Design review of a minibinder against a Sphingomonadales blue-light sensor

The binder covers a surface made of a strand and neighboring helices toward the C-terminal end of its target, an FAD-dependent blue-light sensor from Sphingomonadales. Aromatic and aliphatic side chains lie there alongside charged ones. All structures here are computed, so every effect on binding is a prediction and not a measurement.

Target sequence, possibly one domain of the protein: MRADSQEKRCLLKLVSLLYVSRSALLPEAAPEAVKAIVATSRGRNPDACLTGALLFTGEHFAQVLEGSPAAVDDLMARVAKDPRHTEIIIIARKWITVRRFGDWSMAYSGPSQFVSRHVTRLLEDPRSPGQGRSAKWLKDLLWEFAEGPGAT

Starting binder, 94 residues: QETMRFVLDGEPQAIFIYDPAALTLRVFNLRTGTWFTVRAQKISDGDDDDDDANYRYNVDVDESGLTPEQRRHLRRLIAEAIALLRFARRAAAQ

Co-folded model of the target and the binder:
């Protein structure tokens, strides 16, 4: 029975959700907020079987989340109430059969804003023919920052 | 030219310096205190700038004197730098 329950959790269908949002953090508060986000996520995300990556660019957050529909939706409900950001836009939510991320990680780009300006341009034309490509490029960047192959 | 500090899970990794005119990313490796450079070079006359097949990425880096752990970290940082430069180039083409 206990093995069946754990196996059931591992065999559930998975979703991948990409969202972006506008940061409400003042620049001087960002380092401490990053530490707090990492500490909370490392305690919570493994227990919920959530994987993915969070990117903070000084002006925006972007996150990919992978997990069961219930786990992802529960986290998104908490994300929606988090006062550290506003204007949350779900870019994509789709079924997946295989996780891309092995764990959950957070990347922080610091006060340089050039990635944030590219995220802004992505969001300003949501119906562009290139929107699907832009979402893929952002996911690829998040994956490389969090999980990329690095050295061999 | 723009500067970015890269931190992963609270651990500082690098400082990136992006030059969009030169299509370069200069990288200061915070673990070793050394620099390297990644450059994107267009290698065909195609008009589709977001087609990555039209670009080659060159890395100017010195791997001598590194421990195995420092080499693994450097190789990861090189991959991340190439990915960031690719992203910035593609985004600018839109």
């Amino acid at each position: 029975m206990r093995a069946d329950s754990q196996e059931k959790r591992c065999l559930l269908k998975l979703v991948s959700l990409l969202y972006v949002s506008r940061s409400a953090l003042l620049p001087e508060a960002a380092p401490e907020a990053v530490k707090a986000i990492v500490a909370t996520s490392r305690g919570r995300n493994p227990d919920a079987c959530l994987t993915g990556a969070l990117l903070f660019t000084g002006e925006h957050f972007a996150q990919v989340l992978e997990g069961s529909p219930a786990a992802v939706d529960d986290l998104m409900a908490r994300v929606a109430k988090d006062p550290r950001h506003t204007e949350i836009i779900i870019i994509a939510r789709k079924w997946i059969t295989v996780r891309r991320f092995g764990d959950w990680s957070m990347a922080y780009s610091g006060p340089s804003q050039f990635v944030s300006r590219h995220v802004t341009r992505l969001l300003e034309d949501p119906r562009s023919p290139g929107q699907g490509r832009s979402a893929k490029w952002l996911k690829d960047l998040l994956w490389e920052f969090a999980e990329g192959p690095g050295a061999t | 030219q723009e500067t970015m500090r890269f931190v992963l899970d609270g651990e500082p990794q690098a400082i990136f310096i992006y030059d969009p005119a030169a299509l370069t990313l200069r990288v200061f490796n915070l673990r070793t205190g050394t620099w390297f450079t990644v450059r994107a070079q267009k290698i065909s006359d195609g008009d589709d700038d977001d087609d990555d097949a039209n670009y080659r990425y060159n890395v100017d880096v010195d791997e001598s004197g590194l421990t195995p752990e420092q080499r693994r970290h450097l190789r990861r940082l090189i991959a991340e730098a190439i990915a960031l430069l690719r992203f910035a180039r593609r985004a600018a083409a839109q």

The binder's first strand lays Glu2, Met4, Phe6 and Val7 across a target patch that includes Tyr108, Phe114 and Phe145. Its helix sets Leu84 against target Phe114, Leu141 and Phe145, and Phe87 against target His118, Trp137, Leu138 and Leu141. Each variant is built from and compared with the reference, the best design so far, which is initially the starting binder.

The first variant changes binder Phe6 to Val and Gln94 to Tyr. Phe6 rests on target Phe145, and Gln94 on target Trp137. The predicted result for binding is a loss relative to the reference. The variant has no reliable placement on the target. Shrinking Phe6 may remove useful packing, but the substitutions cannot be judged separately.

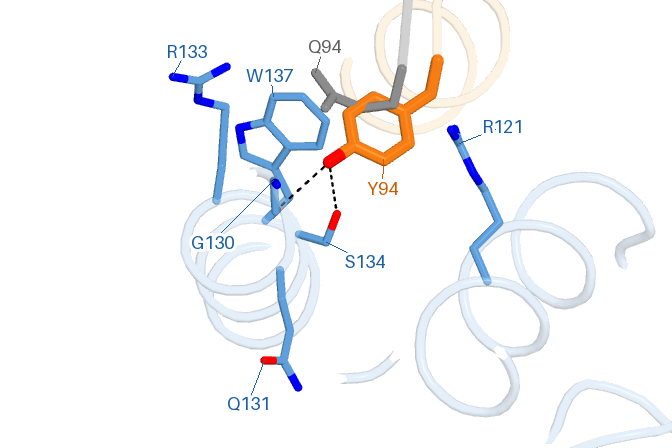
Binder Gln94 to Tyr near target Arg133, Ser134 and Trp137, with the old side chain gray, the new one orange and target residues blue. Each close-up shows one of several predicted models, with close polar atoms joined by dashes; the description keeps to bonds found in a majority of the models.

Next, binder Phe6 to Trp comes with Arg76 to Ser. Phe6 touches target Phe145, while Arg76 hydrogen bonds to that residue's backbone and meets target Gly150. As I read the prediction, the pair is a large loss for binding. No dependable complex emerges. The bigger ring may fit poorly, serine may be too short to keep the hydrogen bond, or both.

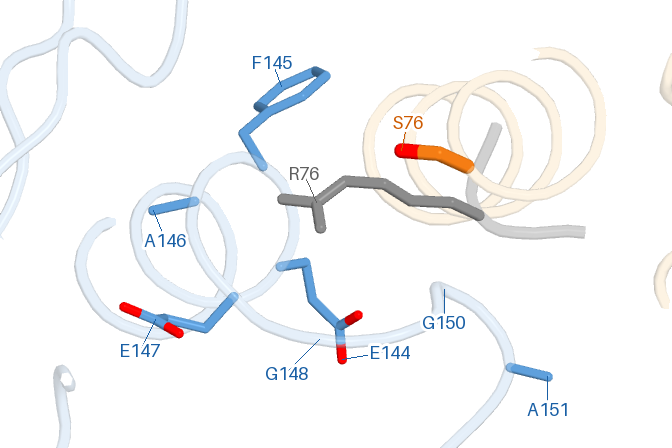
Binder Arg76 to Ser beside target Phe145, Glu147 and Gly150.

Binder Ala79 to Arg alters a helix residue that only grazes target Gly150. Following this substitution, the binder is expected to hold the target more tightly. Arg79 forms a salt bridge with target Glu144 and a hydrogen bond to its backbone, and binder Leu8 gains contact with target Met106. A long, positive side chain probably reaches an acidic partner that alanine cannot. This variant becomes the reference.

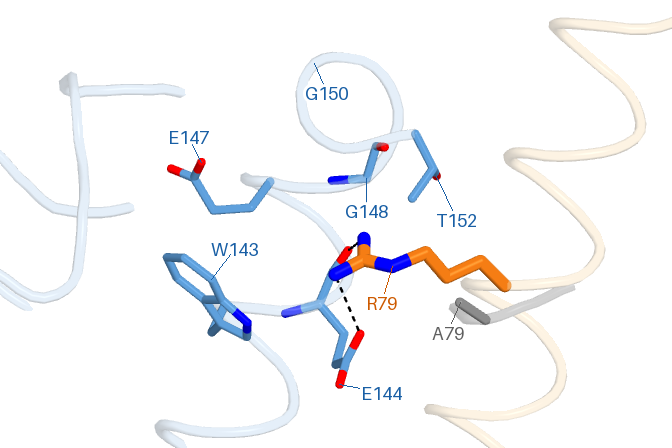
Binder Ala79 to Arg with target Glu144, Glu147 and Gly150.

Another variant combines binder Glu2 to Ile, Arg79 to Ala and Glu80 to Phe. Glu2 touches target Phe114, hydrogen bonds to its backbone and pairs with target Arg117. Arg79 holds target Glu144, and Glu80 lies against target Phe145. Here the combination lowers predicted binding. Ile2 only brushes Phe114, Ala79 has no lasting partner, and Phe80 stays on Phe145. The binder shifts, gaining some contacts but losing backbone hydrogen bonds to target Ser109 and Pro111. The added hydrophobic surface apparently does not repay the lost polar interactions.

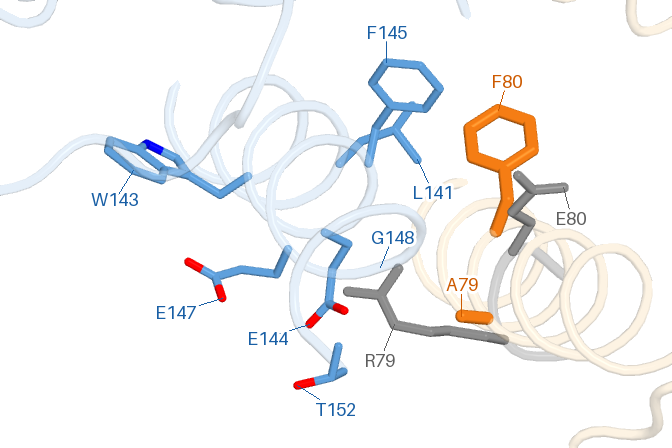
Binder Arg79 to Ala and Glu80 to Phe near target Leu141, Glu144 and Phe145.

Binder Gln1 to Gly changes a terminal residue with no consistent target contact. When binding is modeled, the result is a loss against the reference. Gly1 has no steady partner either, yet the adjoining strand loses contacts with target Met106, Tyr108 and Pro111. Contacts at position 1 do not explain this, although glycine might loosen the start of the strand.

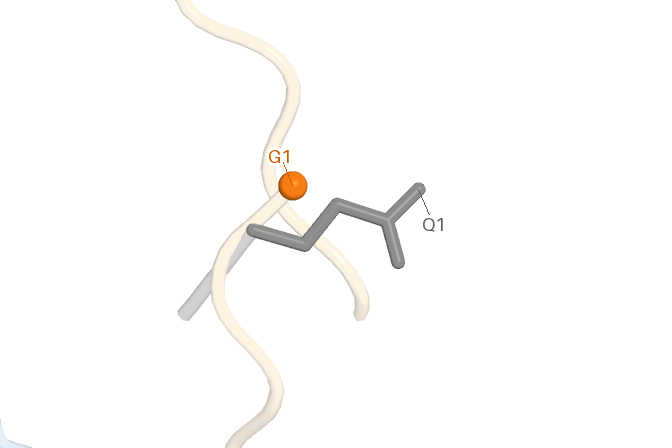
Binder Gln1 to Gly, with no target residue near enough to draw.

Binder Glu2 to Thr replaces the residue that engages target Phe114 and Arg117. To my eye, this is a large predicted loss for binding. The model cannot settle on a bound arrangement. Threonine is short and neutral, so it plausibly lacks both the reach and the charge that glutamate uses here.

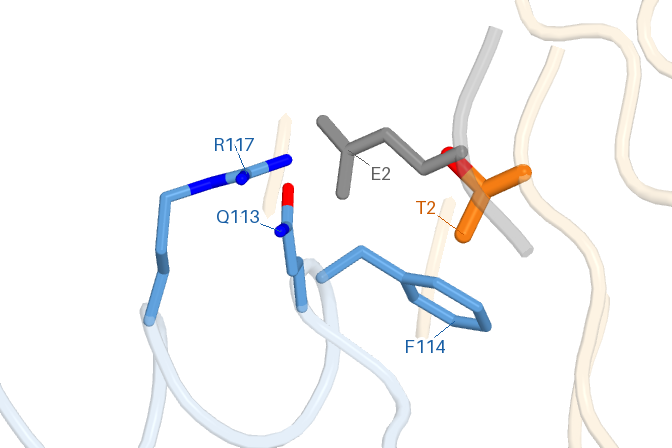
Binder Glu2 to Thr beside target Gln113, Phe114 and Arg117.

Binder Glu2 to Asp, Leu8 to Lys and Asp9 to Pro arrive together. Glu2 meets target Phe114 and Arg117, Leu8 leans on target Met106, and Asp9 forms a salt bridge with target Arg42. After these substitutions, the binder is predicted to bind far less tightly. Its position is too uncertain for contacts to be read. A shorter acid, a charge in place of a hydrophobic contact and a proline at the strand's end could each contribute.

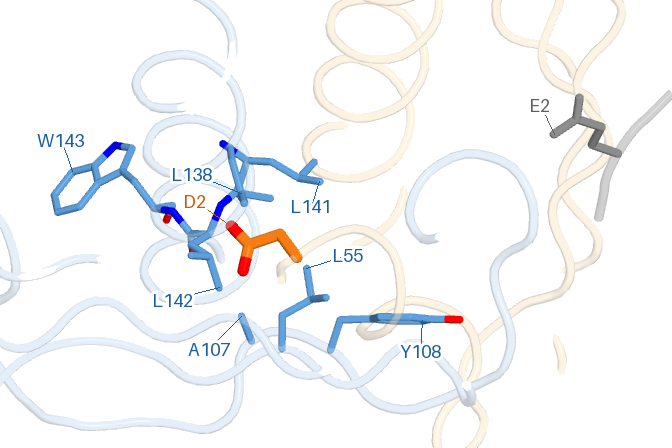
Binder Glu2 to Asp, with the variant overlaid on the earlier design's pose and target Ala107, Tyr108 and Leu141 among the residues drawn.

Binder Phe87 to Arg replaces a ring nestled among target Val115, His118, Trp137, Leu138 and Leu141. Here the substitution sharply lowers computed binding, and no credible docking remains. This largely nonpolar pocket probably offers little compensation for burying a charge.

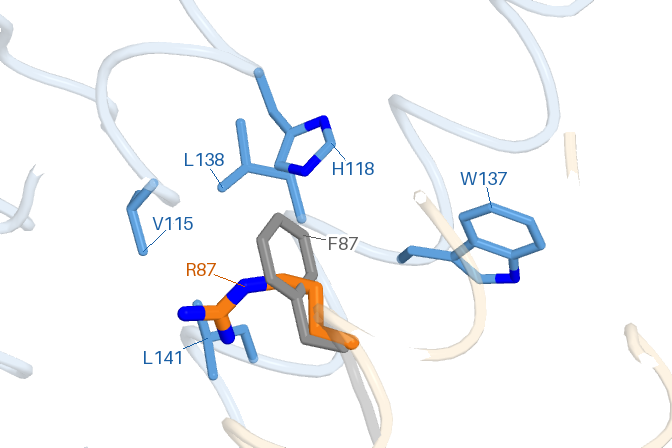
Binder Phe87 to Arg, overlaid on the earlier design's pose, among target Val115, His118, Trp137, Leu138 and Leu141.

The next variant carries binder Val7 to Ser, Asp9 to Asn and Ala91 to Val. Val7 shares a backbone hydrogen bond with target Ser109, Asp9 pairs with target Arg42, and Ala91 touches target His118. The computed result for binding is a large gain over the reference.

Asn9 now lies against target Val38, Arg42 and Ser105 and hydrogen bonds with the backbone of target Met106. Ser7 only skims the target strand, and Val91 stays on His118. Binder Leu8 moves from target Met106 to Ala107, Phe87 adds target Phe114, and the binder strand gives up its bond to target Pro111. Better anchoring of the strand's end through Asn9 is a plausible reason, though no substitution is isolated. All three are carried into the new reference.

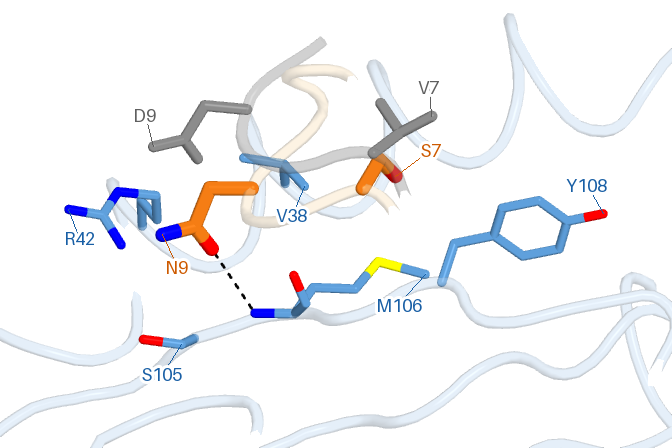
Binder Asp9 to Asn and Val7 to Ser, with the old binder overlaid on the new pose, near target Val38, Arg42, Ser105, Met106 and Tyr108.

Binder Ala88 to Arg alters a small helix residue that sits against target Phe114. The way I see it, the model makes this a large loss for binding. It finds no trustworthy complex, which suggests that a long, charged side chain cannot fit where the helix approaches the target ring so closely.

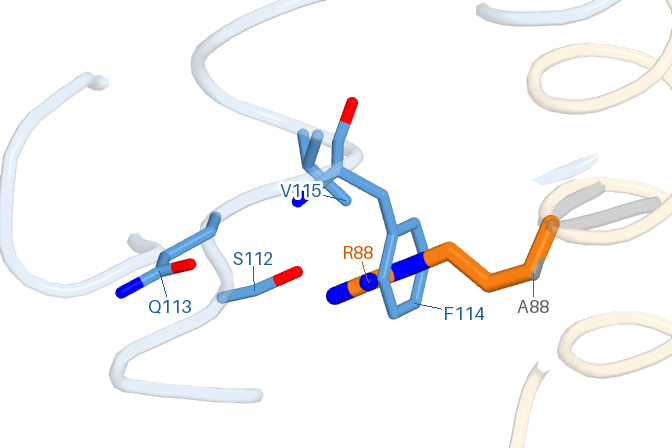
Binder Ala88 to Arg, overlaid on the earlier design's pose, beside target Ser112, Gln113, Phe114 and Val115.

Binder Phe6 to Asn is paired with Ser7 to Met. In the reference, Phe6 rests on target Tyr108 and Phe145, and Ser7 lightly meets target Met106 through Tyr108. Following these substitutions, the binder is expected to bind much more weakly. Asn6 makes only glancing contacts, Met7 reaches target Gly110, and binder Asn9 loses its backbone pairing with target Met106. New helix contacts, including a salt bridge from binder Arg90 to target Asp140, do not compensate. Losing the ring is a likely cause, though Met7 may contribute.

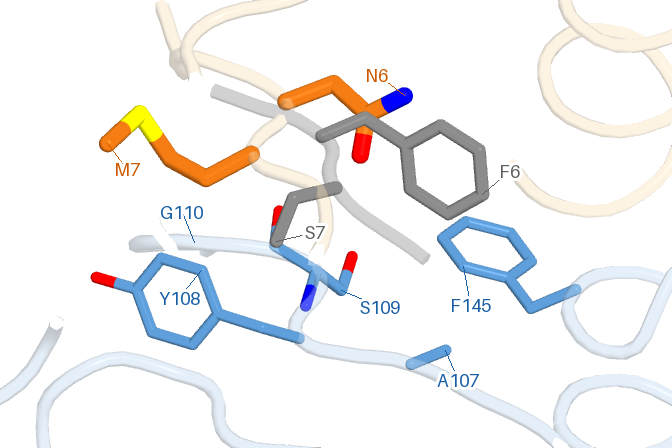
Binder Phe6 to Asn and Ser7 to Met with target Tyr108, Gly110 and Phe145.

Binder Phe6 to Arg changes only the residue lying on target Tyr108 and Phe145. Here modeled binding falls steeply. Arginine still touches both, but the binder shifts, with Leu8 leaving target Ala107 and Asn9 leaving target Arg42 and Ser105. A flexible, charged chain seems unable to seat the strand as the ring does.

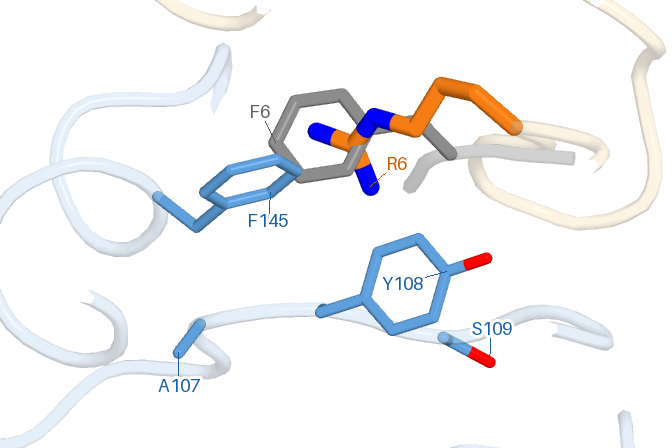
Binder Phe6 to Arg beside target Ala107, Tyr108, Ser109 and Phe145.

Binder Phe6 to Leu puts an aliphatic side chain in place of that same ring on target Tyr108 and Phe145. The predicted result is a large loss of binding relative to the reference. Leucine keeps both neighbors, yet binder Asn9 loses target Arg42, Ser105 and its backbone pairing with Met106. Hydrophobicity alone appears insufficient, and the size and flat shape of phenylalanine may position the rest of the strand.

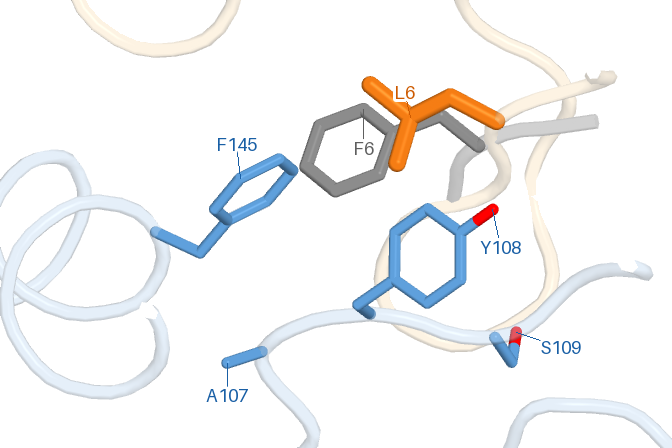
Binder Phe6 to Leu beside target Ala107, Tyr108, Ser109 and Phe145.

Binder Phe87 to Ser replaces the ring that now contacts target Phe114, Val115, His118, Trp137 and Leu141. I read this as a large loss for predicted binding, with no well-defined complex. Since small, polar serine and long, charged arginine both fare badly, the pocket probably needs nonpolar bulk.

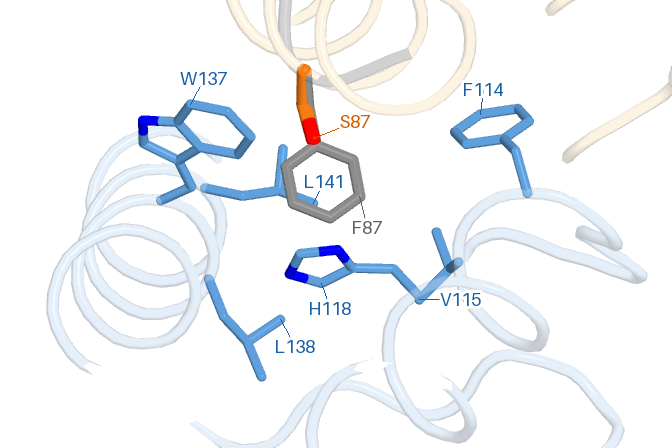
Binder Phe87 to Ser, overlaid on the earlier design's pose, among target Phe114, Val115, His118, Trp137 and Leu141.

Binder Glu2 to Ile is combined with Met4 to Phe. Glu2 touches target Gln113 and Phe114, hydrogen bonds to the Gln113 backbone and pairs with target Arg117. Met4 lies on target Ser112 and Phe114. With these substitutions, the binder is predicted to bind less tightly. Phe4 keeps the same partners, but Ile2 retains only a faint contact with Phe114. Binder Asn9 also loses target Arg42, while Arg79 regains a hydrogen bond to target Glu144. The missing polar contacts at position 2 are a reasonable explanation, though Phe4 is never tested alone.

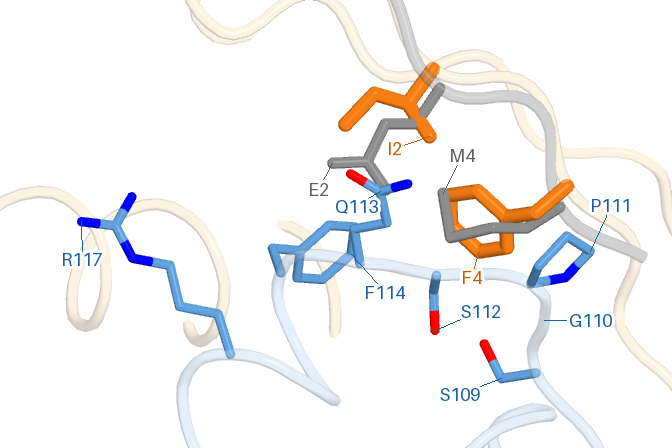
Binder Glu2 to Ile and Met4 to Phe near target Ser112, Gln113, Phe114 and Arg117.

Binder Leu8 to Tyr comes with Glu80 to Arg. Leu8 touches target Ala107, and Glu80 touches target Phe145. Here the pair raises predicted binding. Tyr8 spreads over target Ser105, Ala146 and Glu147, while Arg80 stays on Phe145 and adds a hydrogen bond to its backbone. Binder Phe6 also gains target Ala107 and Ser109. Tyrosine may bridge the target's strand and helix end, and arginine may suit the acidic surroundings, but their shares are unknown. Both are kept.

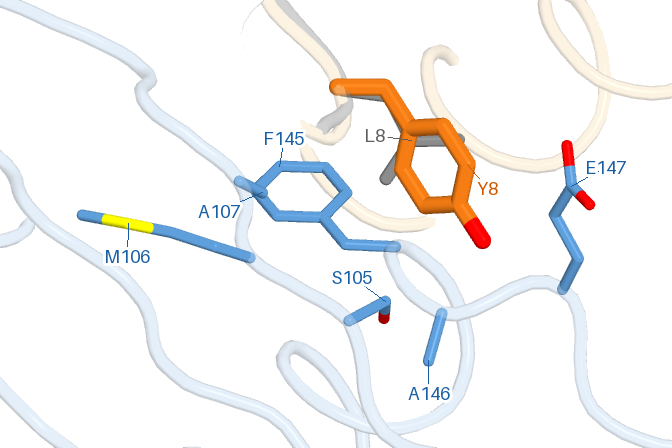
Binder Leu8 to Tyr with target Ser105, Ala107, Ala146 and Glu147.

That variant is the best overall and is predicted to bind far better than the start, with a confidently modeled interface. It carries Val7 to Ser, Leu8 to Tyr, Asp9 to Asn, Ala79 to Arg, Glu80 to Arg and Ala91 to Val.

Final binder: QETMRFSYNGEPQAIFIYDPAALTLRVFNLRTGTWFTVRAQKISDGDDDDDDANYRYNVDVDESGLTPEQRRHLRRLIRRAIALLRFARRVAAQ

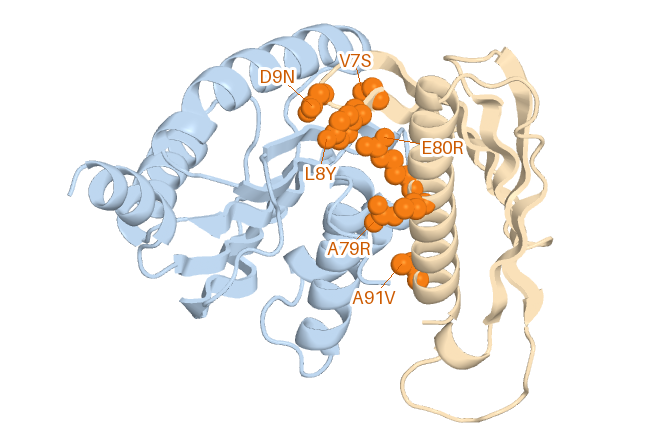
The whole final complex, with the target pale blue, the binder pale orange and side chains that differ from the start as orange spheres.

The predictions favor a binder that pairs along the target's strand and covers the adjacent hydrophobic surface. In the final model, binder Arg5, Ser7 and Asn9 make backbone hydrogen bonds with target Gly110, Tyr108 and Met106, respectively. Phenylalanine is preferred over everything tried at binder position 6, against target Phe145, and at position 87, in the pocket by target His118 and Trp137. Binder Met4, Leu84 and a small residue at 88 cover target Phe114, although Leu84 is never varied.

Around that core, the models favor glutamate at binder position 2 and arginine at 79, facing target Glu144. Ser7, Tyr8, Asn9, Arg80 and Val91 in the binder are supported only in combination. The predictions argue against putting charge at positions 6, 87 or 88, shrinking either phenylalanine, replacing Glu2 with a short or nonpolar residue, and starting the chain with glycine.